Q: The target is L-2-amino-thiazoline-4-carboxylic acid hydrolase from Streptoalloteichus hindustanus.

Target sequence: MAEDTPDPVPTAIRHATERLRRYHRLRALHGASHARELMVREETANQAATLGPLLGADTLATGFARAVPILASLGLVVDFVDVSTGDEDAALELMITCTCLRAAEELGAAEREPVLCDVELAAACRALPVLSAQVLARQTDGRPCCVFRYARRRDANPGVASDPAVDGTHSDQGRGDHDE

Starting antibody Fv, with the heavy (H:) and light (L:) chains each numbered sequentially: VH: QVQLVQSGAEVKKPGSSVKVSCKASGGSISNSPVGWVRQAPGQGLEWVGSVLAIFDTTNYARKFQGRVTITADKSSNIAYMELTSLRFEDTAVYYCARRSDEYDEFPSYLELKGMDVWGQGTTVTVSS VL: QSALTQPPSASGSPGQSVTISCTGTYNNIDLVDIISWYQQHAGKVPKLMIFEVIMRASGVPDRFSGSKSGNTASLTVSGLQAEDEADYYCSSFDLDNLQLVFGGGTKLTVL

This is the structural model for those sequences.
């Protein structure tokens, strides 16, 4: 019989595994609420740098869709669907690759806490205050995919300048030069 | 393993600009941020800023806001740091640095938490 | 000045242990596990020794160790050797400014 060679763990899952390991350590030291807050603070810079440039697009769905092929190359299968109304520019994120479940599997952990996604959503909204986000479905709850809804007011698309107080300057360093 | 080779030394006048290049070989600069650190003569290390090329985003230390531009050309695998309105105190060795690919290739600004690959440094001298 | 405070110098004799401190704040040392130590010999580029508070970089001997207590991170060099004479810098991720910061550096002399 041939011994199976396991497929390499996708980059996004290795990353999620390290972040989940960090969460467990911080939770043991500080409790769950403080552990989450520490991780949100750290993640805020990453969300500003990765999502911020995508907000320059006419709609959230169009902007976020630019990340789809990049995320796929890292092992995350996601899609974005436009669900805008007259008052809101809104997109659904559909995920079939739950990083929390896959990371828990890699660690051999029994807990199914959705902490990684919660941290990322909270960090995104802190980094980009024009965004709101909510969870509509989770794979950690036994649903077939995760569904997150992002929204901003329609008058926020054009002419929404970076808040100078949050950024501390008028520099566009975190917004990028993507002209979409 | 990834290696970083920087452009040669520069002598500049106050008020001018300098653009330092940092060419990577043995690995792509696309998914990992490239950081810039400087060291004035007899002084310590000072963070300048970084670029994360895959998302074309930057983070600049507050001290350099408005004077620094950090870019990356993914096709040539070269990162650049441009510093304008040069002053005498900008005289320093400028290093590019990054984390090696052996740990994690996920695009994250926090990958600069341990920079184990350093360029040889570029001496910039500002004098009249 | 530097957001992270290091003593300007430290010394020890061969075979002894020396500890170099790096003191910051709740938001740039105590809460943060993204703390690194760099060694720089005169005229050379910095070399990563410790990352994530305690992890030794590849090829770094186990006589180098890192730790953290409250707002202070520490690098301990045990079994001092002449080649350990260098400048040592701590770095961390500052949660208030969302950027990396360095300590002012410590010149370690091996007597």
């Amino acid at each position: 019989m041939a011994e199976d060679t396991p497929d390499p763990v996708p980059t996004a899952i290795r990353h999620a595994t390290e972040r989940l390991r960090r969460y467990h350590r911080l939770r043991a030291l500080h409790g769950a609420s403080h552990a989450r807050e520490l991780m949100v603070r750290e993640e805020t810079a990453n969300q500003a740098a990765t999502l911020g440039p995508l907000l320059g697009a006419d709609t959230l769905a169009t902007g976020f869709a630019r990340a789809v092929p990049i995320l796929a190359s890292l092992g995350l299968v996601v899609d974005f669907v436009d669900v805008s109304t007259g008052d809101e520019d809104a997109a659904l994120e559909l995920m079939i690759t739950c990083t929390c479940l896959r990371a828990a599997e890699e660690l051999g952990a029994a807990e199914r806490e959705p902490v990684l996604c919660d941290v990322e959503l909270a960090a995104a909204c802190r980094a980009l205050p024009v965004l709101s986000a909510q969870v509509l479905a989770r794979q950690t709850d036994g649903r077939p995919c995760c569904v997150f809804r992002y929204a901003r007011r329609r008058d926020a698309n054009p002419g929404v300048a970076s808040d100078p107080a949050v950024d501390g300057t008028h520099s566009d360093q975190g917004r990028g030069d993507h002209d979409e | 393993q990834v290696q970083l080779v920087q452009s040669g030394a520069e002598v500049k006048k106050p008020g001018s600009s300098v653009k330092v290049s940092c060419k990577a070989s043995g690995g792509s600069i696309s998914n990992s941020p490239v950081g810039w650190v400087r060291q004035a003569p007899g002084q310590g290390l000072e963070w300048v800023g970084s670029v994360l090329a895959i998302f074309d985003t930057t983070n600049y230390a507050r001290k350099f806001q408005g004077r620094v531009t950090i870019t990356a050309d993914k096709s040539s695998n070269i990162a650049y740091m441009e510093l304008t309105s040069l002053r005498f105190e900008d005289t320093a060795v400028y290093y590019c640095a990054r984390r090696s690919d052996e740990y994690d290739e996920f695009p994250s600004y926090l990958e600069l938490k341990g920079m184990d690959v350093w360029g040889q440094g570029t001496t910039v001298t500002v004098s009249s | 000045q530097s957001a992270l405070t290091q003593p300007p110098s430290a010394s020890g004799s061969p075979g002894q242990s020396v500890t170099i401190s790096c003191t910051g704040t709740y938001n740039n040392i105590d809460l943060v596990d993204i703390i690194s130590w760099y060694q720089q010999h005169a005229g050379k580029v910095p070399k990563l020794m410790i990352f994530e508070v305690i992890m030794r970089a590849s090829g770094v001997p186990d006589r180098f160790s890192g730790s953290k207590s409250g707002n202070t991170a520490s690098l301990t060099v045990s079994g001092l050797q002449a080649e350990d004479e260098a400048d040592y810098y701590c770095s961390s991720f500052d949660l208030d400014n969302l950027q990396l910061v360095f300590g002012g550096g410590t010149k370690l002399t091996v007597l």

A: All structures and effects on binding described here come from a prediction model, not from laboratory measurement.

Q: What does L:D33Y, in CDR-L1, do?

A: The mutant is predicted to bind much worse than its parent, the starting design. L:Asp33 lies against target Arg22 and Arg25 and forms salt bridges with both. With tyrosine there, the antibody cannot be placed reliably. Trading a small acid for a bulky neutral ring probably forfeits the charge pairing, so the parent stays.

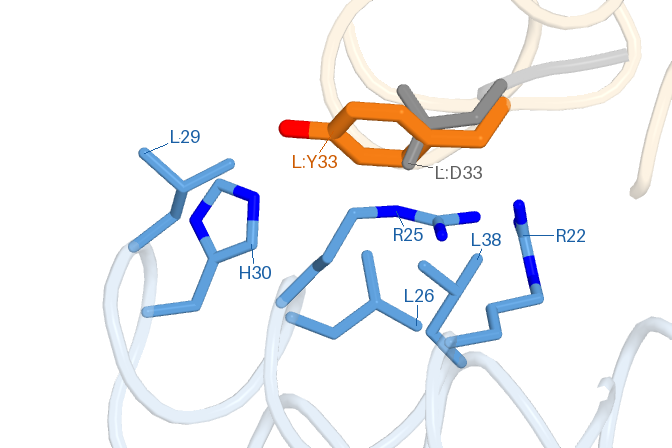
L:D33Y near target Arg22, Arg25, Leu26 and Leu38, with the old side chain gray, the new one orange and target residues blue. Throughout, dashed lines are the polar contacts of just the one model drawn; the text counts only contacts that most of the models share.

Q: And L:I34K, next door?

A: It is predicted to bind worse and is dropped. L:Ile34 only grazes target Glu42. A lysine might in principle pair with that acid, but the mutant has no dependable binding arrangement. So faint an original contact does little to explain the loss.

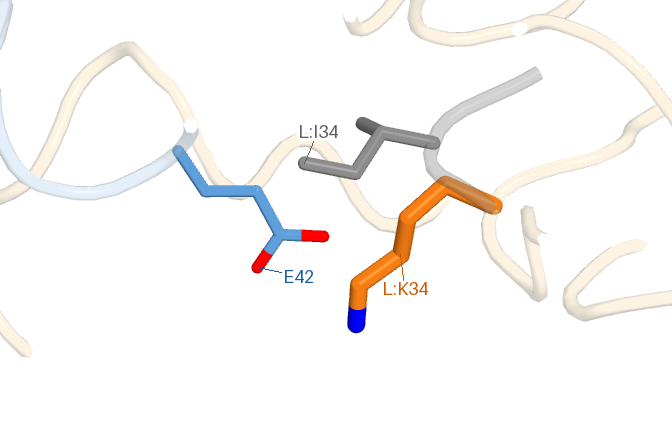
L:I34K beside target Glu42.

Q: How does H:I54L fare in CDR-H2?

A: Predicted binding is far worse, and the parent is kept. H:Ile54 rests against target Ile70, whereas the leucine version has no clear position on the target. Leucine is equally large and similarly hydrophobic but branches further from the backbone, which suggests that shape matters here.

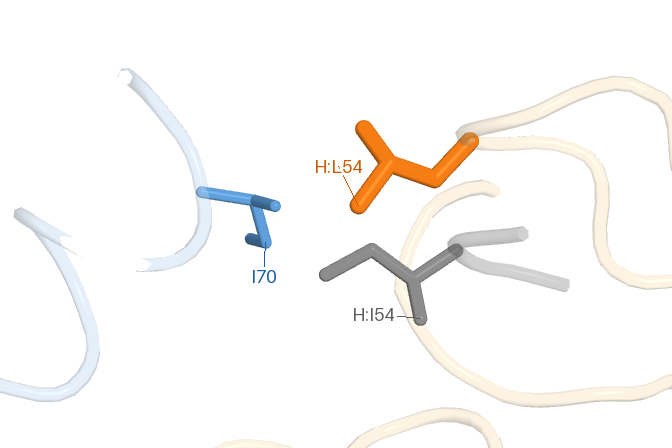
H:I54L beside target Ile70.

Q: What about H:P107W in CDR-H3?

A: This mutant is also predicted to bind much worse and is discarded. H:Pro107 makes a nonpolar contact with target Leu74, and with tryptophan the complex becomes uncertain. The change removes proline's restraint on the backbone and adds a very large ring, either of which could upset the loop.

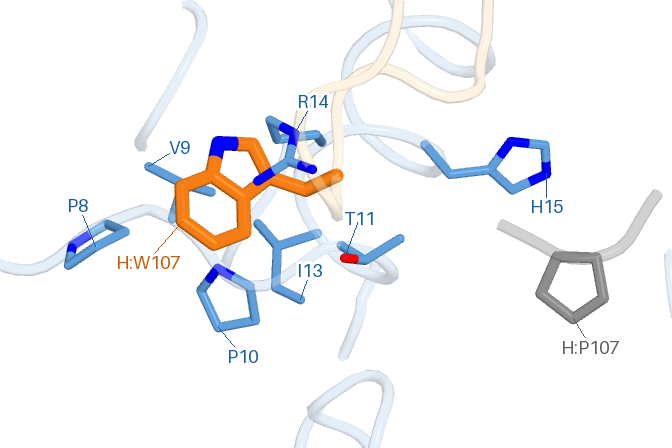
H:P107W laid onto the parent's pose, near target Pro8 to Thr11 and Ile13 to His15.

Q: What happens with H:L110R, further along that loop?

A: Far worse binding is predicted, so leucine stays. H:Leu110 leans on target Glu42. Although arginine offers the opposite charge to that glutamate, no trustworthy complex emerges. The position may depend on leucine's close nonpolar fit more than it could profit from a charge.

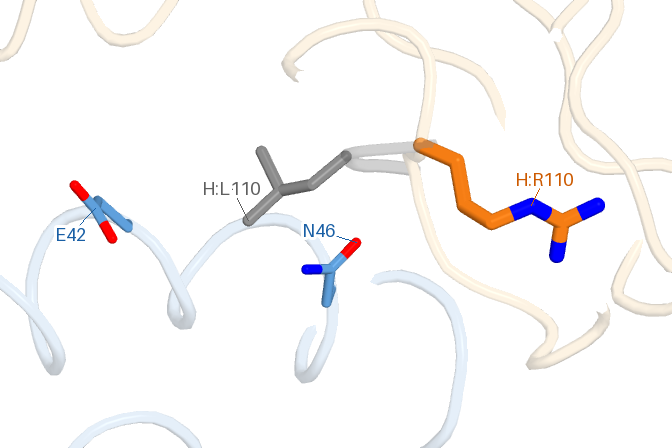
H:L110R near target Glu42 and Asn46.

Q: And H:F55H, back in CDR-H2?

A: The mutant is predicted to bind much worse and is set aside. H:Phe55 covers target Thr50 and Ile70, while the histidine version cannot be docked with any certainty. Histidine keeps a ring, but a smaller, more polar one, which probably suits this largely nonpolar patch poorly.

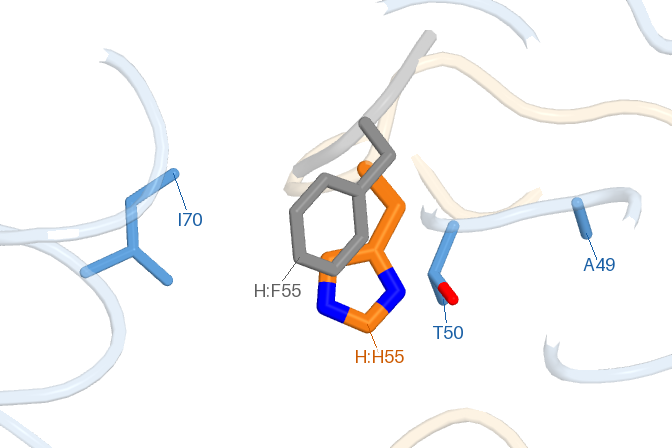
H:F55H laid onto the parent's pose, near target Ala49, Thr50 and Ile70.

Q: What comes of H:Y109L in CDR-H3?

A: It is predicted to bind worse, leaving the parent unchanged. H:Tyr109 hydrogen-bonds to target Asn46 through its backbone. Leucine could make the same bond, yet the mutant's placement is unreliable. The contact alone doesn't explain this, though the ring may help hold the loop in position.

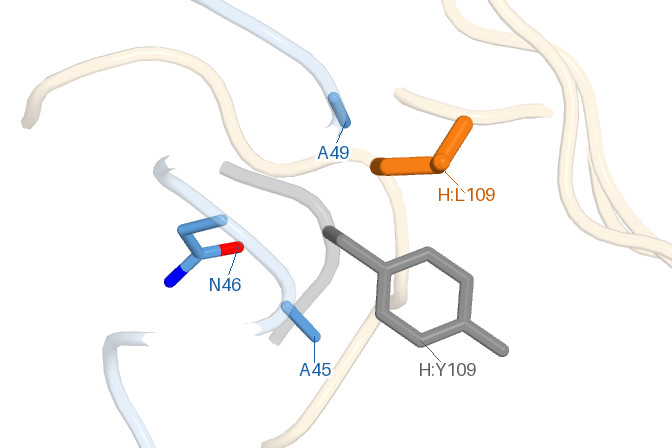
H:Y109L laid onto the parent's pose, near target Ala45, Asn46 and Ala49.

Q: How about L:L31F in CDR-L1?

A: This mutant is predicted to bind much better and becomes the parent. L:Leu31 touches only target Leu38. Phenylalanine keeps that contact, extends to target His34, Glu37 and Arg41, and adds a backbone hydrogen bond to Arg41. The broad ring seems to cover helix surface that leucine leaves unused. The antibody also shifts, bringing H:Asp104 against target Arg14 and L:Glu52 into a salt bridge with target Arg22, so some of the benefit may arise elsewhere.

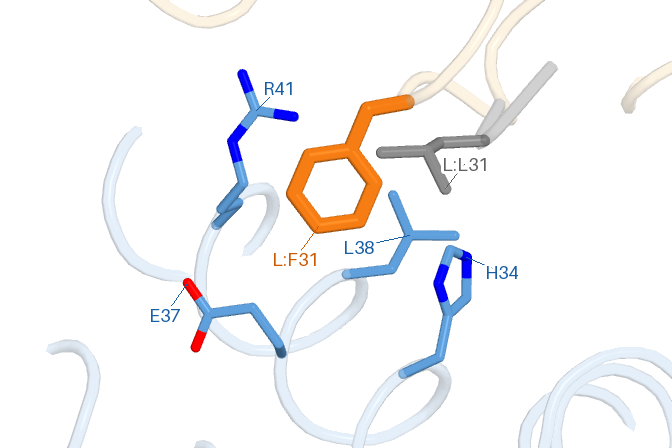
L:L31F with target His34, Glu37, Leu38 and Arg41.

Q: What does L:N27T do in the same loop?

A: Predicted binding is worse than the new parent's, so it is not kept. L:Asn27 brushes target Arg41 in that parent, and the shorter threonine makes no lasting contact. The antibody moves: L:Ile34 settles against target Glu42, but L:Phe31 loses its backbone bond to target Arg41 and H:Asp104 leaves target Arg14. Asparagine may therefore help by supporting the loop's position.

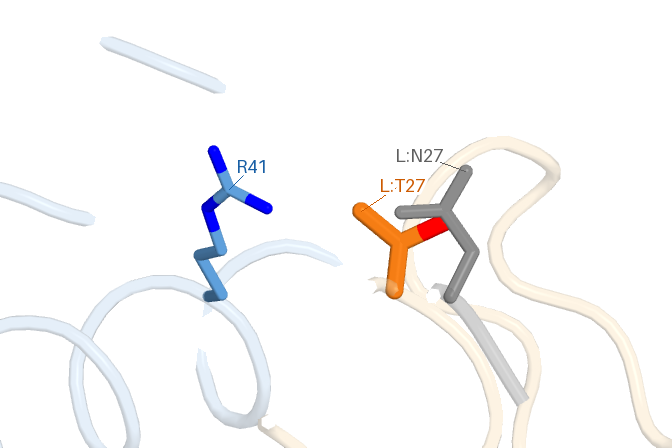
L:N27T beside target Arg41.

Q: And H:L110V, in CDR-H3?

A: It is predicted to bind far worse and is dropped. In this parent, H:Leu110 nestles against target Glu42 and Ala45, and its backbone hydrogen-bonds to target Asn46. Valine holds none of these contacts. The complex rearranges, with H:Thr57 meeting target Pro53, while L:Glu52 loses its salt bridges to target Arg22 and Arg25 and H:Asp104 parts from target Arg14. Taken with the arginine mutant, this suggests a need for both leucine's reach and its nonpolar character.

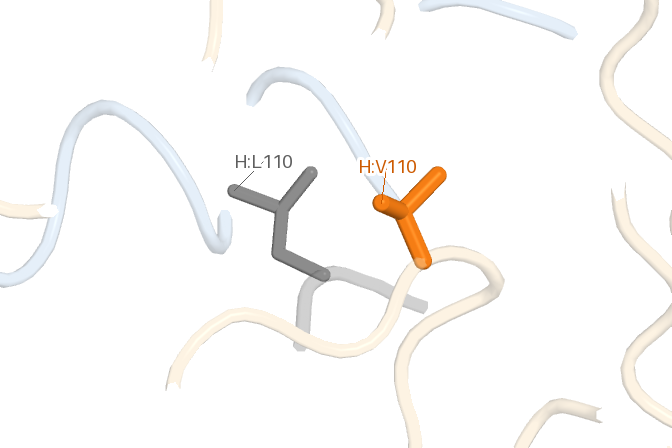
H:L110V with the parent laid onto the new pose, where no target residue is close enough to be drawn.

Q: What is the effect of L:D96F in CDR-L3?

A: Much worse binding is predicted, and the aspartate stays. L:Asp96 forms a salt bridge with target Arg41, and the phenylalanine mutant finds no convincing placement. Lost charge could contribute, as could putting a large hydrophobic ring at a polar loop position.

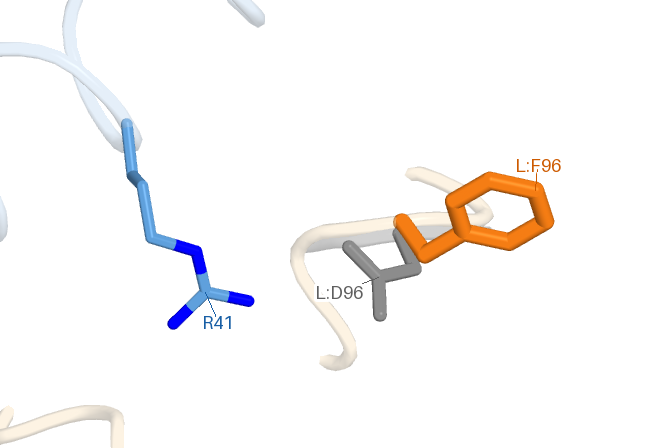
L:D96F laid onto the parent's pose, beside target Arg41.

Q: What about H:R99N, at the base of CDR-H3?

A: The mutant is predicted to bind much worse and is discarded. H:Arg99 has no persistent contact with the target, yet asparagine leaves the whole complex in doubt. Interface contacts offer no explanation, but the arginine may support the long loop from within the antibody.

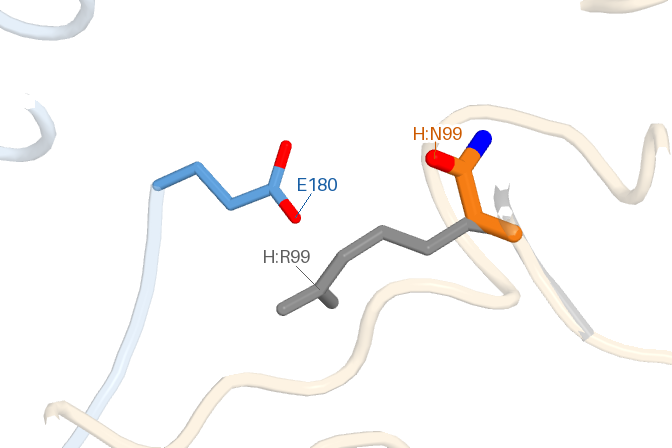
H:R99N laid onto the parent's pose, with target Glu180.

Q: How does L:L95F fare in CDR-L3?

A: It is predicted to bind better and becomes the parent, joining L:L31F. Leucine and phenylalanine both lie against target Arg41 and Glu42, but the ring may cover the nonpolar stems of those side chains more fully. Nearby, L:Asn27 gains a hydrogen bond to target Arg41 and L:Ile34 comes against target Glu42. L:Asp96 loses its salt bridge, which suggests that losing this bridge is not the whole reason for the L:D96F result.

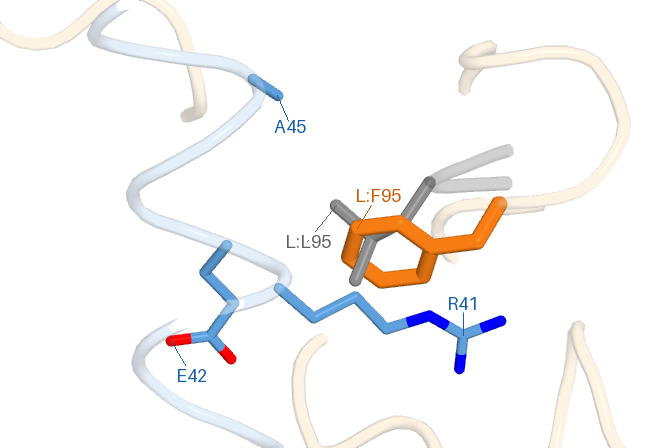
L:L95F with target Arg41, Glu42 and Ala45.

Q: And H:F106T, in CDR-H3?

A: Predicted binding is far worse, so the parent stands. H:Phe106 sits among target Ala12, His15 and Leu74, whereas threonine only skims target His15 and Arg19. As the antibody shifts, H:Ile54 reaches target Leu74, but H:Asp104 no longer rests on target His15, and H:Tyr109 and H:Leu110 lose their backbone bonds to target Asn46. The large ring probably anchors the loop in a way a small polar side chain cannot.

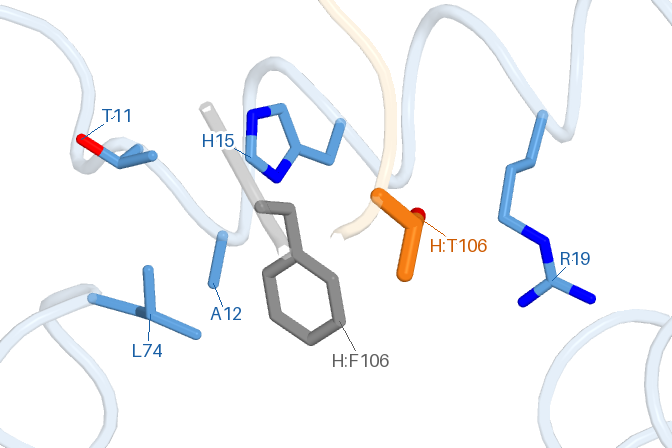
H:F106T near target Thr11, Ala12, His15, Arg19 and Leu74.

Q: Which design is best overall?

A: The one carrying L:L31F and L:L95F. It is predicted to bind much better than the starting design, and its interface is modelled with confidence.

Its sequence is: VH: QVQLVQSGAEVKKPGSSVKVSCKASGGSISNSPVGWVRQAPGQGLEWVGSVLAIFDTTNYARKFQGRVTITADKSSNIAYMELTSLRFEDTAVYYCARRSDEYDEFPSYLELKGMDVWGQGTTVTVSS VL: QSALTQPPSASGSPGQSVTISCTGTYNNIDFVDIISWYQQHAGKVPKLMIFEVIMRASGVPDRFSGSKSGNTASLTVSGLQAEDEADYYCSSFDFDNLQLVFGGGTKLTVL

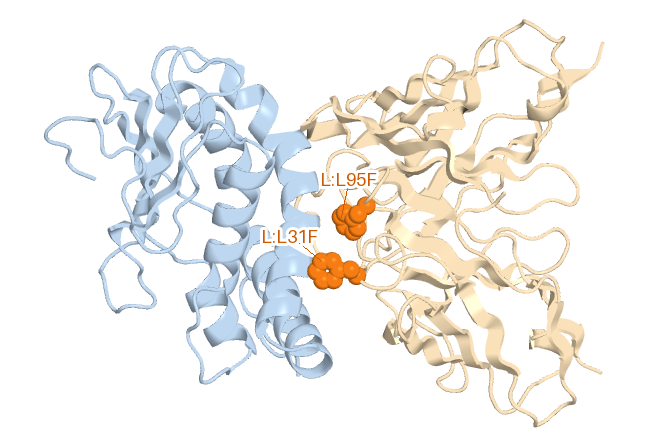
The whole final complex, with the target pale blue, the antibody pale orange and the side chains changed by L:L31F and L:L95F as orange spheres.

Q: What does this target want from a binder?

A: The predictions favor well-fitted hydrophobic side chains across its helices. In the light chain, that means phenylalanine at L:31, over target His34, Glu37, Leu38 and Arg41, and at L:95, over target Arg41 and Glu42. In the heavy chain, H:Ile54 and H:Phe55 cover target Ile70, H:Phe106 and H:Pro107 meet target Leu74, and H:Leu110 fits against target Glu42 and Ala45.

Polar contacts complete the modelled interface. The acids L:Asp33 and L:Glu52 pair with target Arg22 and Arg25, L:Asn27 hydrogen-bonds to target Arg41, and H:Asp104 to target His15. Target Asn46 bonds with H:Ser108 and the backbones of H:Tyr109 and H:Leu110.

The predictions disfavor aromatic rings in place of L:Asp33, L:Asp96 or H:Pro107, smaller or more polar replacements for the heavy chain's hydrophobic anchors, and positive charges at L:34 or H:110 beside target Glu42. They also favor keeping the exact shape of H:Ile54, the ring of H:Tyr109, and H:Arg99, even though that arginine has no lasting contact with the target.